# Reading a nanobody interface, edit by edit

The target, a PspA-associated domain-containing protein from Acidimicrobiales (possibly just one domain of it): MIVRILGEGKFEFPESELAKLEALDDMMVKAIESSDEEAFQNALNALIEKVRQEGKPADIENLDPSDLAIPHEGSTLSEVKELLEEGSS

The starting binder, a nanobody: EVQLVESGGGLVQPGGSLRLSCAASGFPIRNAVMAWFRQAPGKEREFVAESIYGIPTEYGASVVGRFTMSRDDSKNTVYLQMNSLRAEDTAVYYCAAFRIGSIRYARRYWGQGTLVTVSS

Structure prediction before any mutation:
């Protein structure tokens, strides 16, 4: 599968490891719901690092569409919270 | 409710041009991966183009150099400019999107499609 880290690029990621990403994503969402900046940063950084470690940069000739898109390193809780809120203008 | 509405399909001669539009509602396209796909009769759906705010557009091999995807974030709309059309470009063209930020929201949404027929 193709996982994109915004501001960094696309990674080929093994589907067998998807559950680990989902667990980190759940932690990030929980941190957003509780407005916990430290927990949010830890979860986002762990999510990005998992993609870097378990994935490999996509070949420039790989034209597959993105399957997932993760916020850029350094995103704030409020920025990601806005991405997840419904009903924007 | 998320909606994607394609328009601009029609009949065009080989070598001609056509511009497709996809109007999105229920989310800002700035917060999504926006894409075009197409499906010819009897074939699997094929990737055409992908646009993410602030990142260069990416294209499928069969259309690179001929098609240009663009966006107007103020109108919450993406476009597909199709030039140098060939008979093999005949297909139903679909707008697709998924929201950035969380794996929980990575479900892809699809429009109804707009038919493009390239025939002399």

Numbering runs sequentially along each chain, without an antibody numbering scheme. The target's site combines strands (Arg4, Lys10, Leu68 to Ile70), helical surfaces (Leu21 to Ile32, Val80 to Leu84) and loops (including Pro65 to Asp67 and the tail from Glu85). The binder's CDR3 lies across strand and helices, CDR2 faces Arg4, and CDR1 approaches the tail.

All structures here come from modelling, and all binding effects are predicted from those models rather than measured. Each variant is built on the running best and compared with it. Edits always refer to the binder.

## 1. I52T

Ile52, in CDR2, packs against the target's Arg4. Might the I52T variant be expected to bind more poorly?

Result: Yes, far poorer binding is expected. The model cannot place the variant reliably. Threonine is shorter and more polar, so it probably covers the arginine's hydrocarbon stem less well.

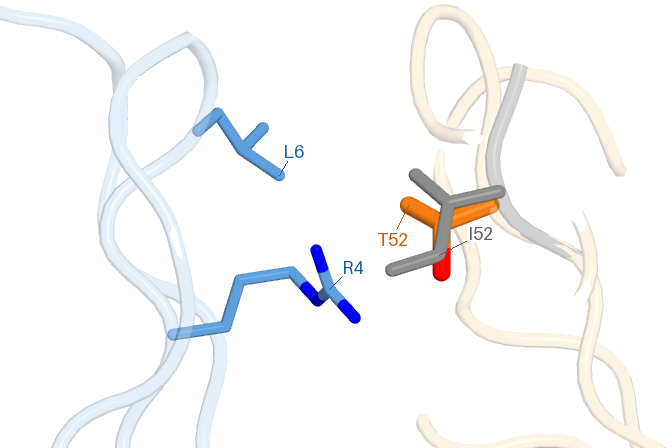
I52T laid onto the earlier design's pose near Arg4 and Leu6, with the old side chain gray, the new one orange and target residues blue. Only one of the repeated predictions is pictured each time, with dashes for its possible hydrogen bonds; a bond that most other predictions lack is treated as absent in the text.

## 2. P28F

Pro28, in CDR1, rests on the target's Ser88. Claim: the P28F variant and the running best are predicted to bind about equally. True or false?

Result: True. Phenylalanine rests on Gly87 instead, apparently trading one modest tail contact for another. The starting design stays.

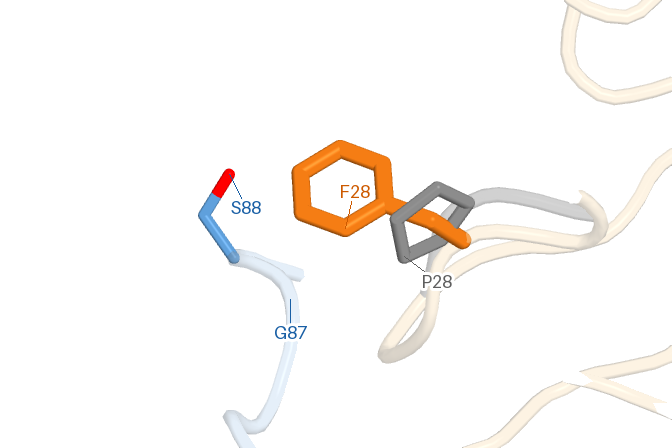
P28F beside the target's Gly87 and Ser88.

## 3. G101W

Gly101, in CDR3, forms a backbone-to-backbone hydrogen bond with the target's Ala69. How would you characterise the impact of G101W on the bound state?

Result: It is predicted to be greatly destabilised, and no dependable pose emerges. Where backbones approach so closely, a bulky indole probably cannot fit without disturbing the loop.

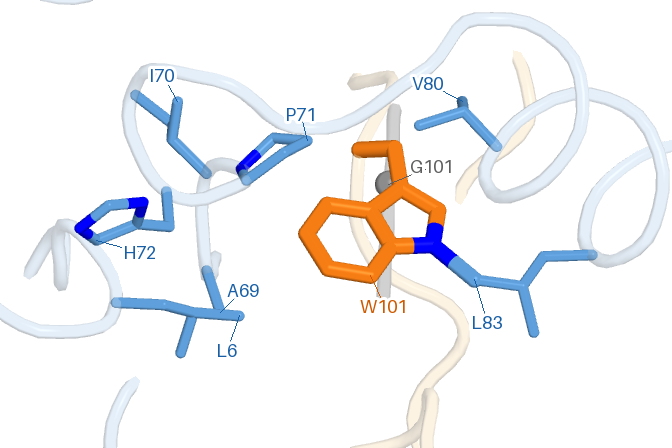
G101W among target residues including Ala69, Pro71, Val80 and Leu83.

## 4. F98Y

Phe98, in CDR3, lies along the target's Ser66 to Ala69. Is F98Y an upgrade?

Result: No, a predicted downgrade. Tyrosine keeps that packing and hydrogen-bonds to the backbone of Ser66 and Leu68, while the binder's Arg108 gains a salt bridge to Asp67. However, binder residues Glu50 and Arg104 lose their packing on Ser66 and Val29, respectively. Accommodating a polar group here may cost more than the new bonds repay.

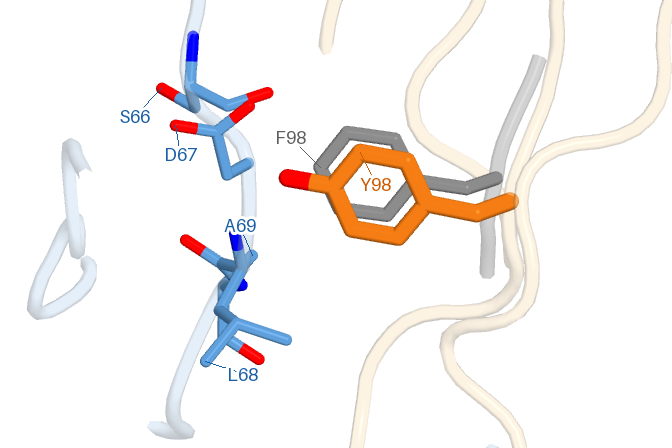
F98Y against the target's Ser66, Asp67, Leu68 and Ala69.

## 5. N31F + I103R

Asn31, in CDR1, touches the target's Leu83. Ile103, in CDR3, packs against Leu21, Asp25 and Leu68, and its backbone hydrogen-bonds to Asp25. Briefly: N31F + I103R and binding?

Result: Severely impaired, the model predicts, with no trustworthy pose. Placing a charge between leucines is a plausible cause, but the two edits cannot be separated.

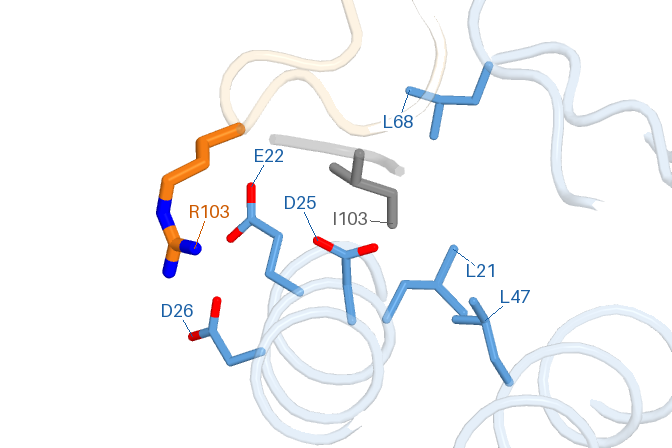
I103R laid onto the earlier design's pose, near the target's Leu21, Asp25 and Leu68.

## 6. F98H + R104P

Phe98 covers the target's Ser66 to Ala69. Arg104, also in CDR3, makes a salt bridge with Asp26, packs on Val29 and hydrogen-bonds through its backbone to Asp25. Is complex formation favoured or disfavoured by F98H + R104P?

Result: Disfavoured in the prediction, and the pose is uncertain. Histidine offers a smaller, more polar ring, while proline lacks both the charge and the backbone NH. Either could be responsible.

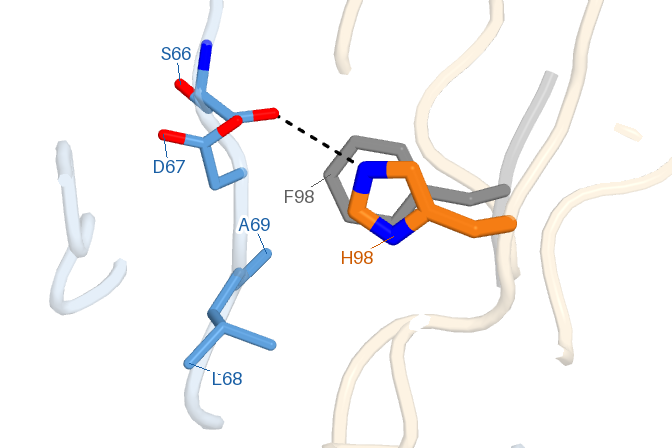
F98H beside the target's Ser66 to Ala69.

## 7. Y59F + R108A

Tyr59, in CDR2, only grazes the target's Leu63. Arg108, in CDR3, hydrogen-bonds to the backbone of Ser66. Might Y59F + R108A be expected to weaken binding?

Result: Yes, much weaker binding is expected, and the model finds no convincing arrangement. Alanine cannot replace arginine's hydrogen bond, making R108A the likelier suspect, though the lost tyrosine hydroxyl may also matter.

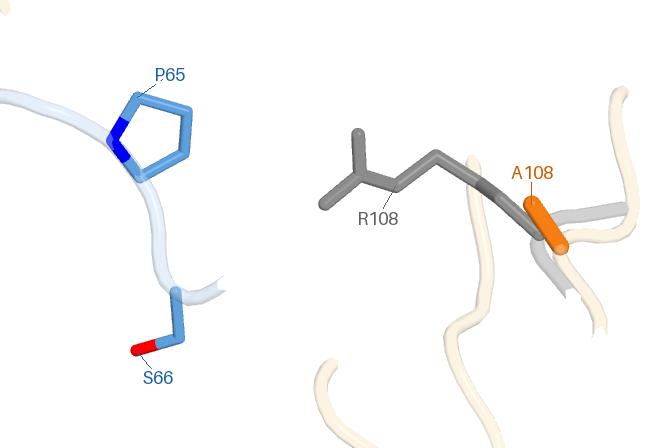
R108A laid onto the earlier design's pose, near the target's Pro65 and Ser66.

## 8. I52P + A106V

Ile52 sits against the target's Arg4, and Ala106, in CDR3, brushes Leu68. Claim: I52P + A106V leaves predicted binding about the same. True or false?

Result: False; the variant is predicted to bind far worse and has no reliable pose. Proline could distort CDR2 and remove useful packing, or valine could crowd CDR3.

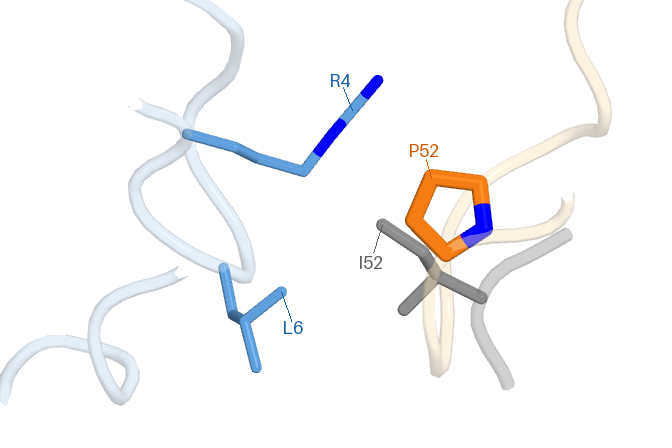
I52P laid onto the earlier design's pose, near the target's Arg4 and Leu6.

## 9. F27I + P28F

In CDR1, Phe27 makes only glancing contact with the target's Ser88, while Pro28 packs on it. How does F27I + P28F affect the bound state?

Result: It is predicted to be stabilised, and this variant becomes the running best. Phe28 meets Gly87, and Ile27 has no persistent target contact. Since P28F alone changed little, F27I makes the difference, at least alongside Phe28. The contacts do not explain why, though a change in CDR1's shape is possible.

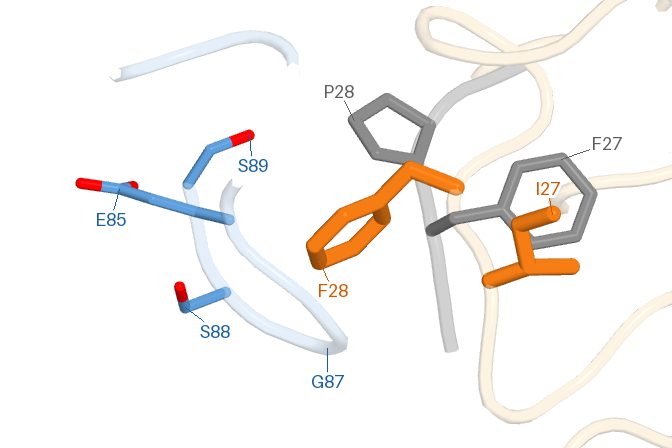
F27I + P28F near the target's Glu85, Gly87, Ser88 and Ser89.

## 10. R30H

Arg30, in CDR1, has no lasting contact with the target. Is R30H an upgrade?

Result: No, a computed downgrade. Histidine makes no lasting contact either, so direct interactions offer no explanation. Arginine's positive charge may help at a distance from this acidic target.

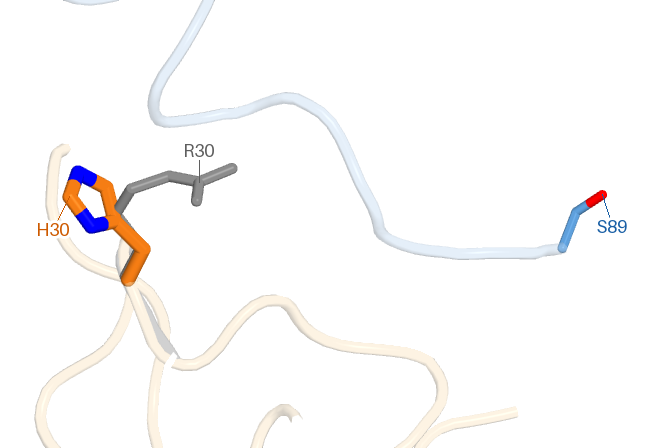
R30H with the target's Ser89.

## 11. F28T

Phe28 leans on the target's Gly87. In short, what does F28T do to binding?

Result: It impairs predicted binding. Threonine hydrogen-bonds to Glu86 but gives up the packing. A bond to a tail probably exposed to water may be worth less than broad nonpolar contact.

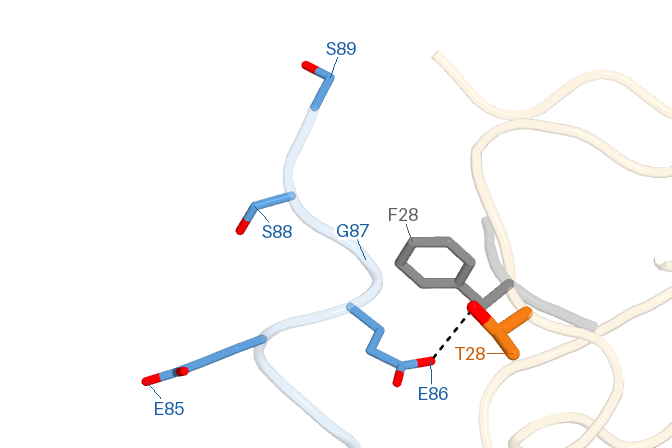
F28T beside the target's tail, Glu85 to Ser89.

## 12. I52V + I100P

In the running best, Ile52 contacts the target's Arg4 and Leu6, while Ile100, in CDR3, contacts Ala69 and Leu83. Does I52V + I100P favour or disfavour complex formation?

Result: It is predicted to disfavour it strongly, leaving no credible pose. Valine shortens one hydrophobic contact, and proline constrains the backbone right beside Gly101. Their individual shares are unknown.

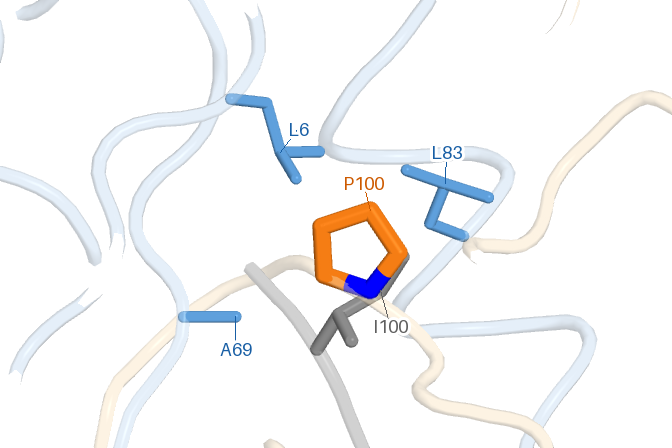
I100P near the target's Leu6, Ala69 and Leu83.

## 13. I103N

Ile103 nestles against the target's Leu21, Asp25 and Leu68, with a backbone hydrogen bond to Asp25. Should we expect I103N to bind more poorly?

Result: Yes, far more poorly, by prediction. The model settles on no firm pose. This single edit suggests that the leucine-lined patch needs a hydrophobic partner, which also fits the variant containing I103R.

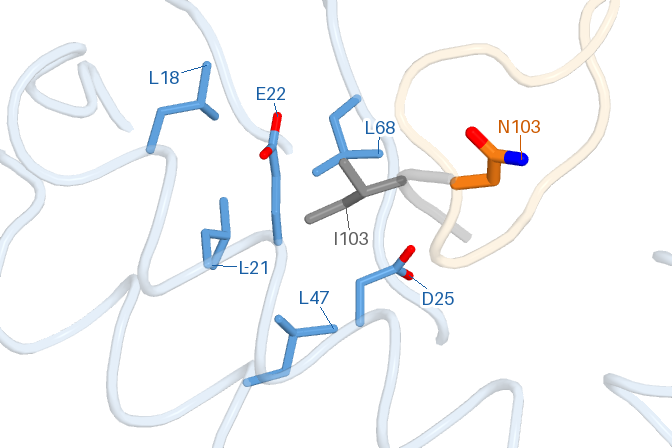
I103N among target residues including Leu21, Asp25, Leu47 and Leu68.

## 14. A106S

Ala106 just reaches the target's Leu68. Claim: the A106S variant and the running best are predicted to bind about equally. True or false?

Result: False; the variant is predicted to bind better and is carried forward. Serine still only skims Leu68. Elsewhere, the binder's Tyr105 gains packing on Leu84, while Ile52 loses it on Leu6. A subtle adjustment of CDR3 is possible, but these contacts give no clear explanation.

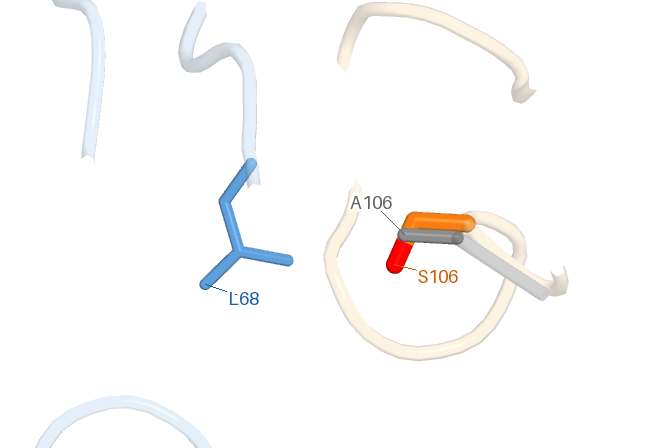
A106S beside the target's Leu68.

## 15. S102L

Ser102, in CDR3, hydrogen-bonds to the target's Asp25 and touches Leu84. How would you describe the effect of S102L on the bound state?

Result: The modelled bound state is stabilised, giving a new running best. Leucine packs against Asp25, Met28, Val29, Ile32, Val80 and Leu84. The binder's Phe28 also gains contact with Glu85, while Tyr105 loses contact with Val29. Filling this largely hydrophobic pocket between helices probably outweighs the lost hydrogen bond.

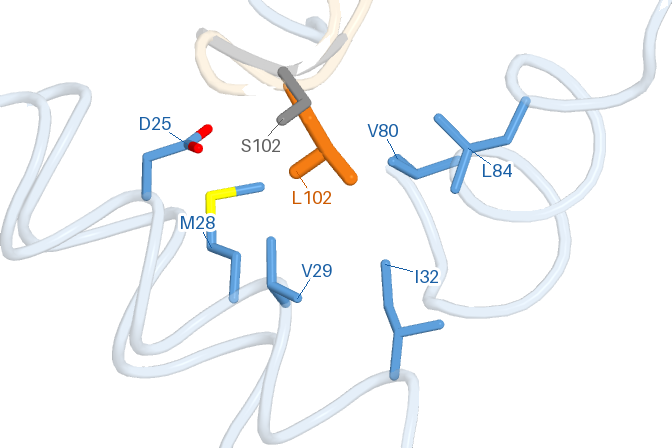
S102L with the target's Asp25, Met28, Val29, Ile32, Val80 and Leu84.

## 16. F28L

Phe28 now lies along the target's Glu85, Glu86 and Gly87. Is F28L an upgrade?

Result: No, more of a predicted sidegrade, so Phe28 stays. Leucine covers the same residues, suggesting that nonpolar surface matters here more than aromaticity.

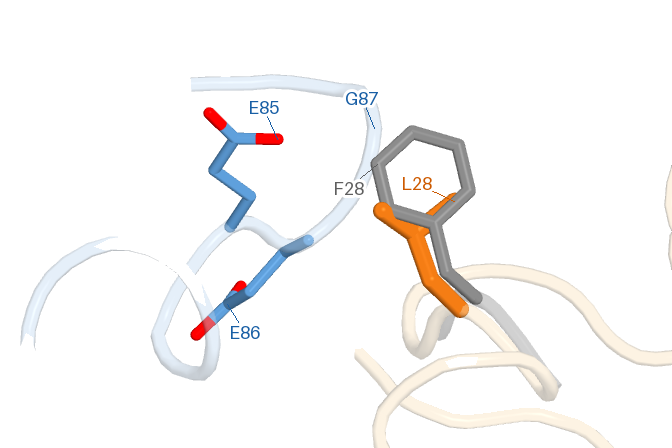
F28L against the target's Glu85, Glu86 and Gly87.

## 17. G101Y

Gly101 pairs its backbone with that of the target's Ala69. Briefly: G101Y and binding?

Result: Greatly impaired, according to the model. Tyrosine preserves the hydrogen bond and adds packing on Pro71, Val80 and Leu84. Yet the binder's Phe28 loses contact with Glu85, Phe98 with Ala69, and Leu102 with the target's Met28. As with tryptophan, the large ring seems to disturb the surrounding fit.

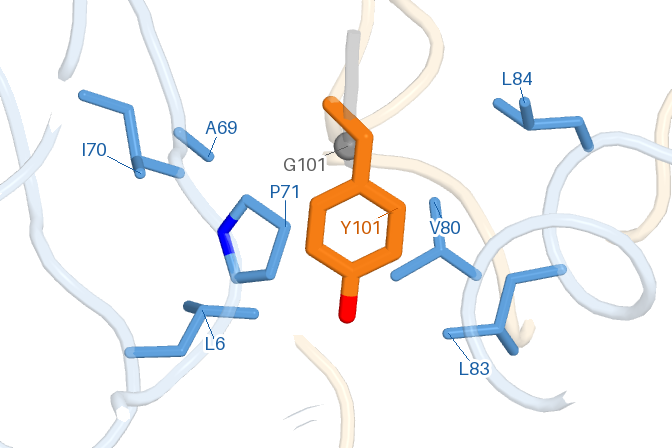
G101Y among target residues including Ala69, Pro71, Val80 and Leu84.

## 18. F28S + L102S

Phe28 covers the target's Glu85 to Gly87, and Leu102 fills the pocket between its helices. Is complex formation favoured or disfavoured by F28S + L102S?

Result: Strongly disfavoured in the model. Ser28 scarcely reaches Glu86, and Ser102 returns to bonding with Asp25 and touching Leu84. New hydrogen bonds, from the binder's Asn31 to Glu86 and from Arg99 to the Gly87 backbone, do not compensate. Earlier single edits suggest that both losses of packing contribute.

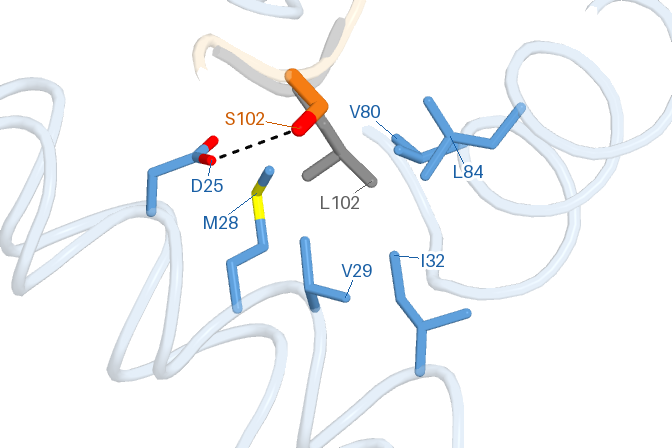
L102S with the target's Asp25, Met28, Val29, Ile32, Val80 and Leu84.

## 19. I27F + F28S

Ile27 lightly touches the target's Gly87, and Phe28 spans Glu85 to Gly87. Might I27F + F28S be expected to bind more poorly?

Result: Yes, far poorer binding is expected. Both new residues merely graze Glu86. The binder's Asn31 bonds to Glu86 and Arg99 bonds to and packs on Gly87, but Leu102 loses contact with Ile32. Undoing F27I and removing the nonpolar surface at position 28 may both contribute.

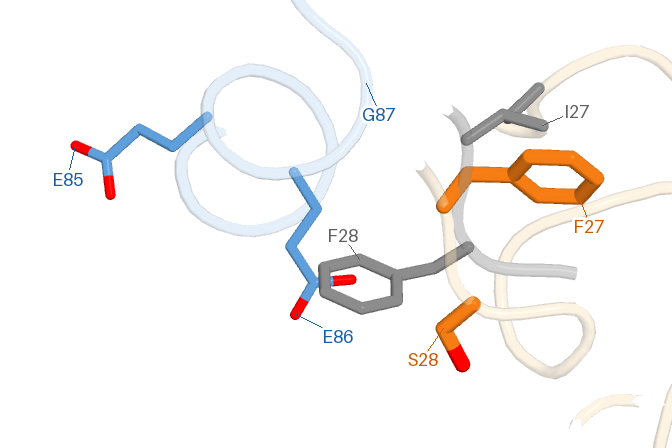
I27F + F28S beside the target's Glu85, Glu86 and Gly87.

## What this target wants

The overall best design is variant 15, carrying F27I + P28F + S102L + A106S. It is predicted to bind far better than the start, with a confidently modelled interface.

Its sequence: EVQLVESGGGLVQPGGSLRLSCAASGIFIRNAVMAWFRQAPGKEREFVAESIYGIPTEYGASVVGRFTMSRDDSKNTVYLQMNSLRAEDTAVYYCAAFRIGLIRYSRRYWGQGTLVTVSS

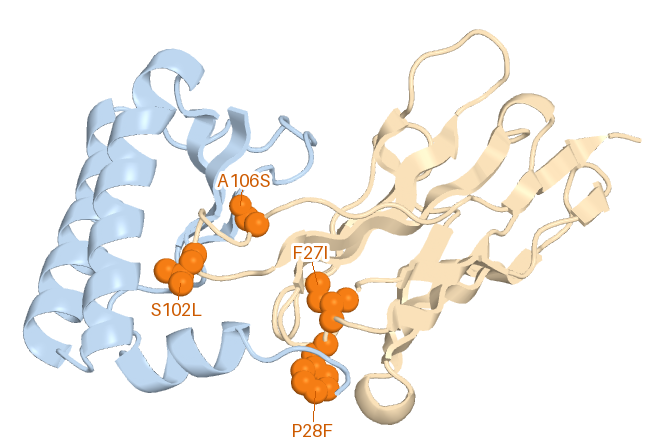
The final complex, with the target pale blue, the binder pale orange and side chains that differ from the start as orange spheres.

The predictions favour a closely fitted, hydrophobic CDR3: Phe98 along the target's Ser66 to Ala69, Leu102 in the pocket between helices, and Ile103 against Leu21 and Leu68. They favour glycine at binder position 101, where the backbone meets the target's Ala69, and isoleucine at 52, against Arg4.

In CDR1, they favour Ile27 with phenylalanine or leucine at 28. Arg30 and Ser106 are also preferred, for reasons the contacts leave unclear.

Other binder contacts persist without having been tested individually. Ile100 packs on the target's Leu6 and Ala69, and framework residues Phe37 and Phe47 on Pro65. Glu50 and Glu58 pair with Arg4, Glu58 also with Lys10, and Arg104 with Asp26, while Arg108 bonds to the Ser66 backbone.

The predictions argue against large rings at binder position 101 and polar replacements at 28, 52, 98, 102 or 103. On this target, a new hydrogen bond tends not to repay the loss of well-fitted packing.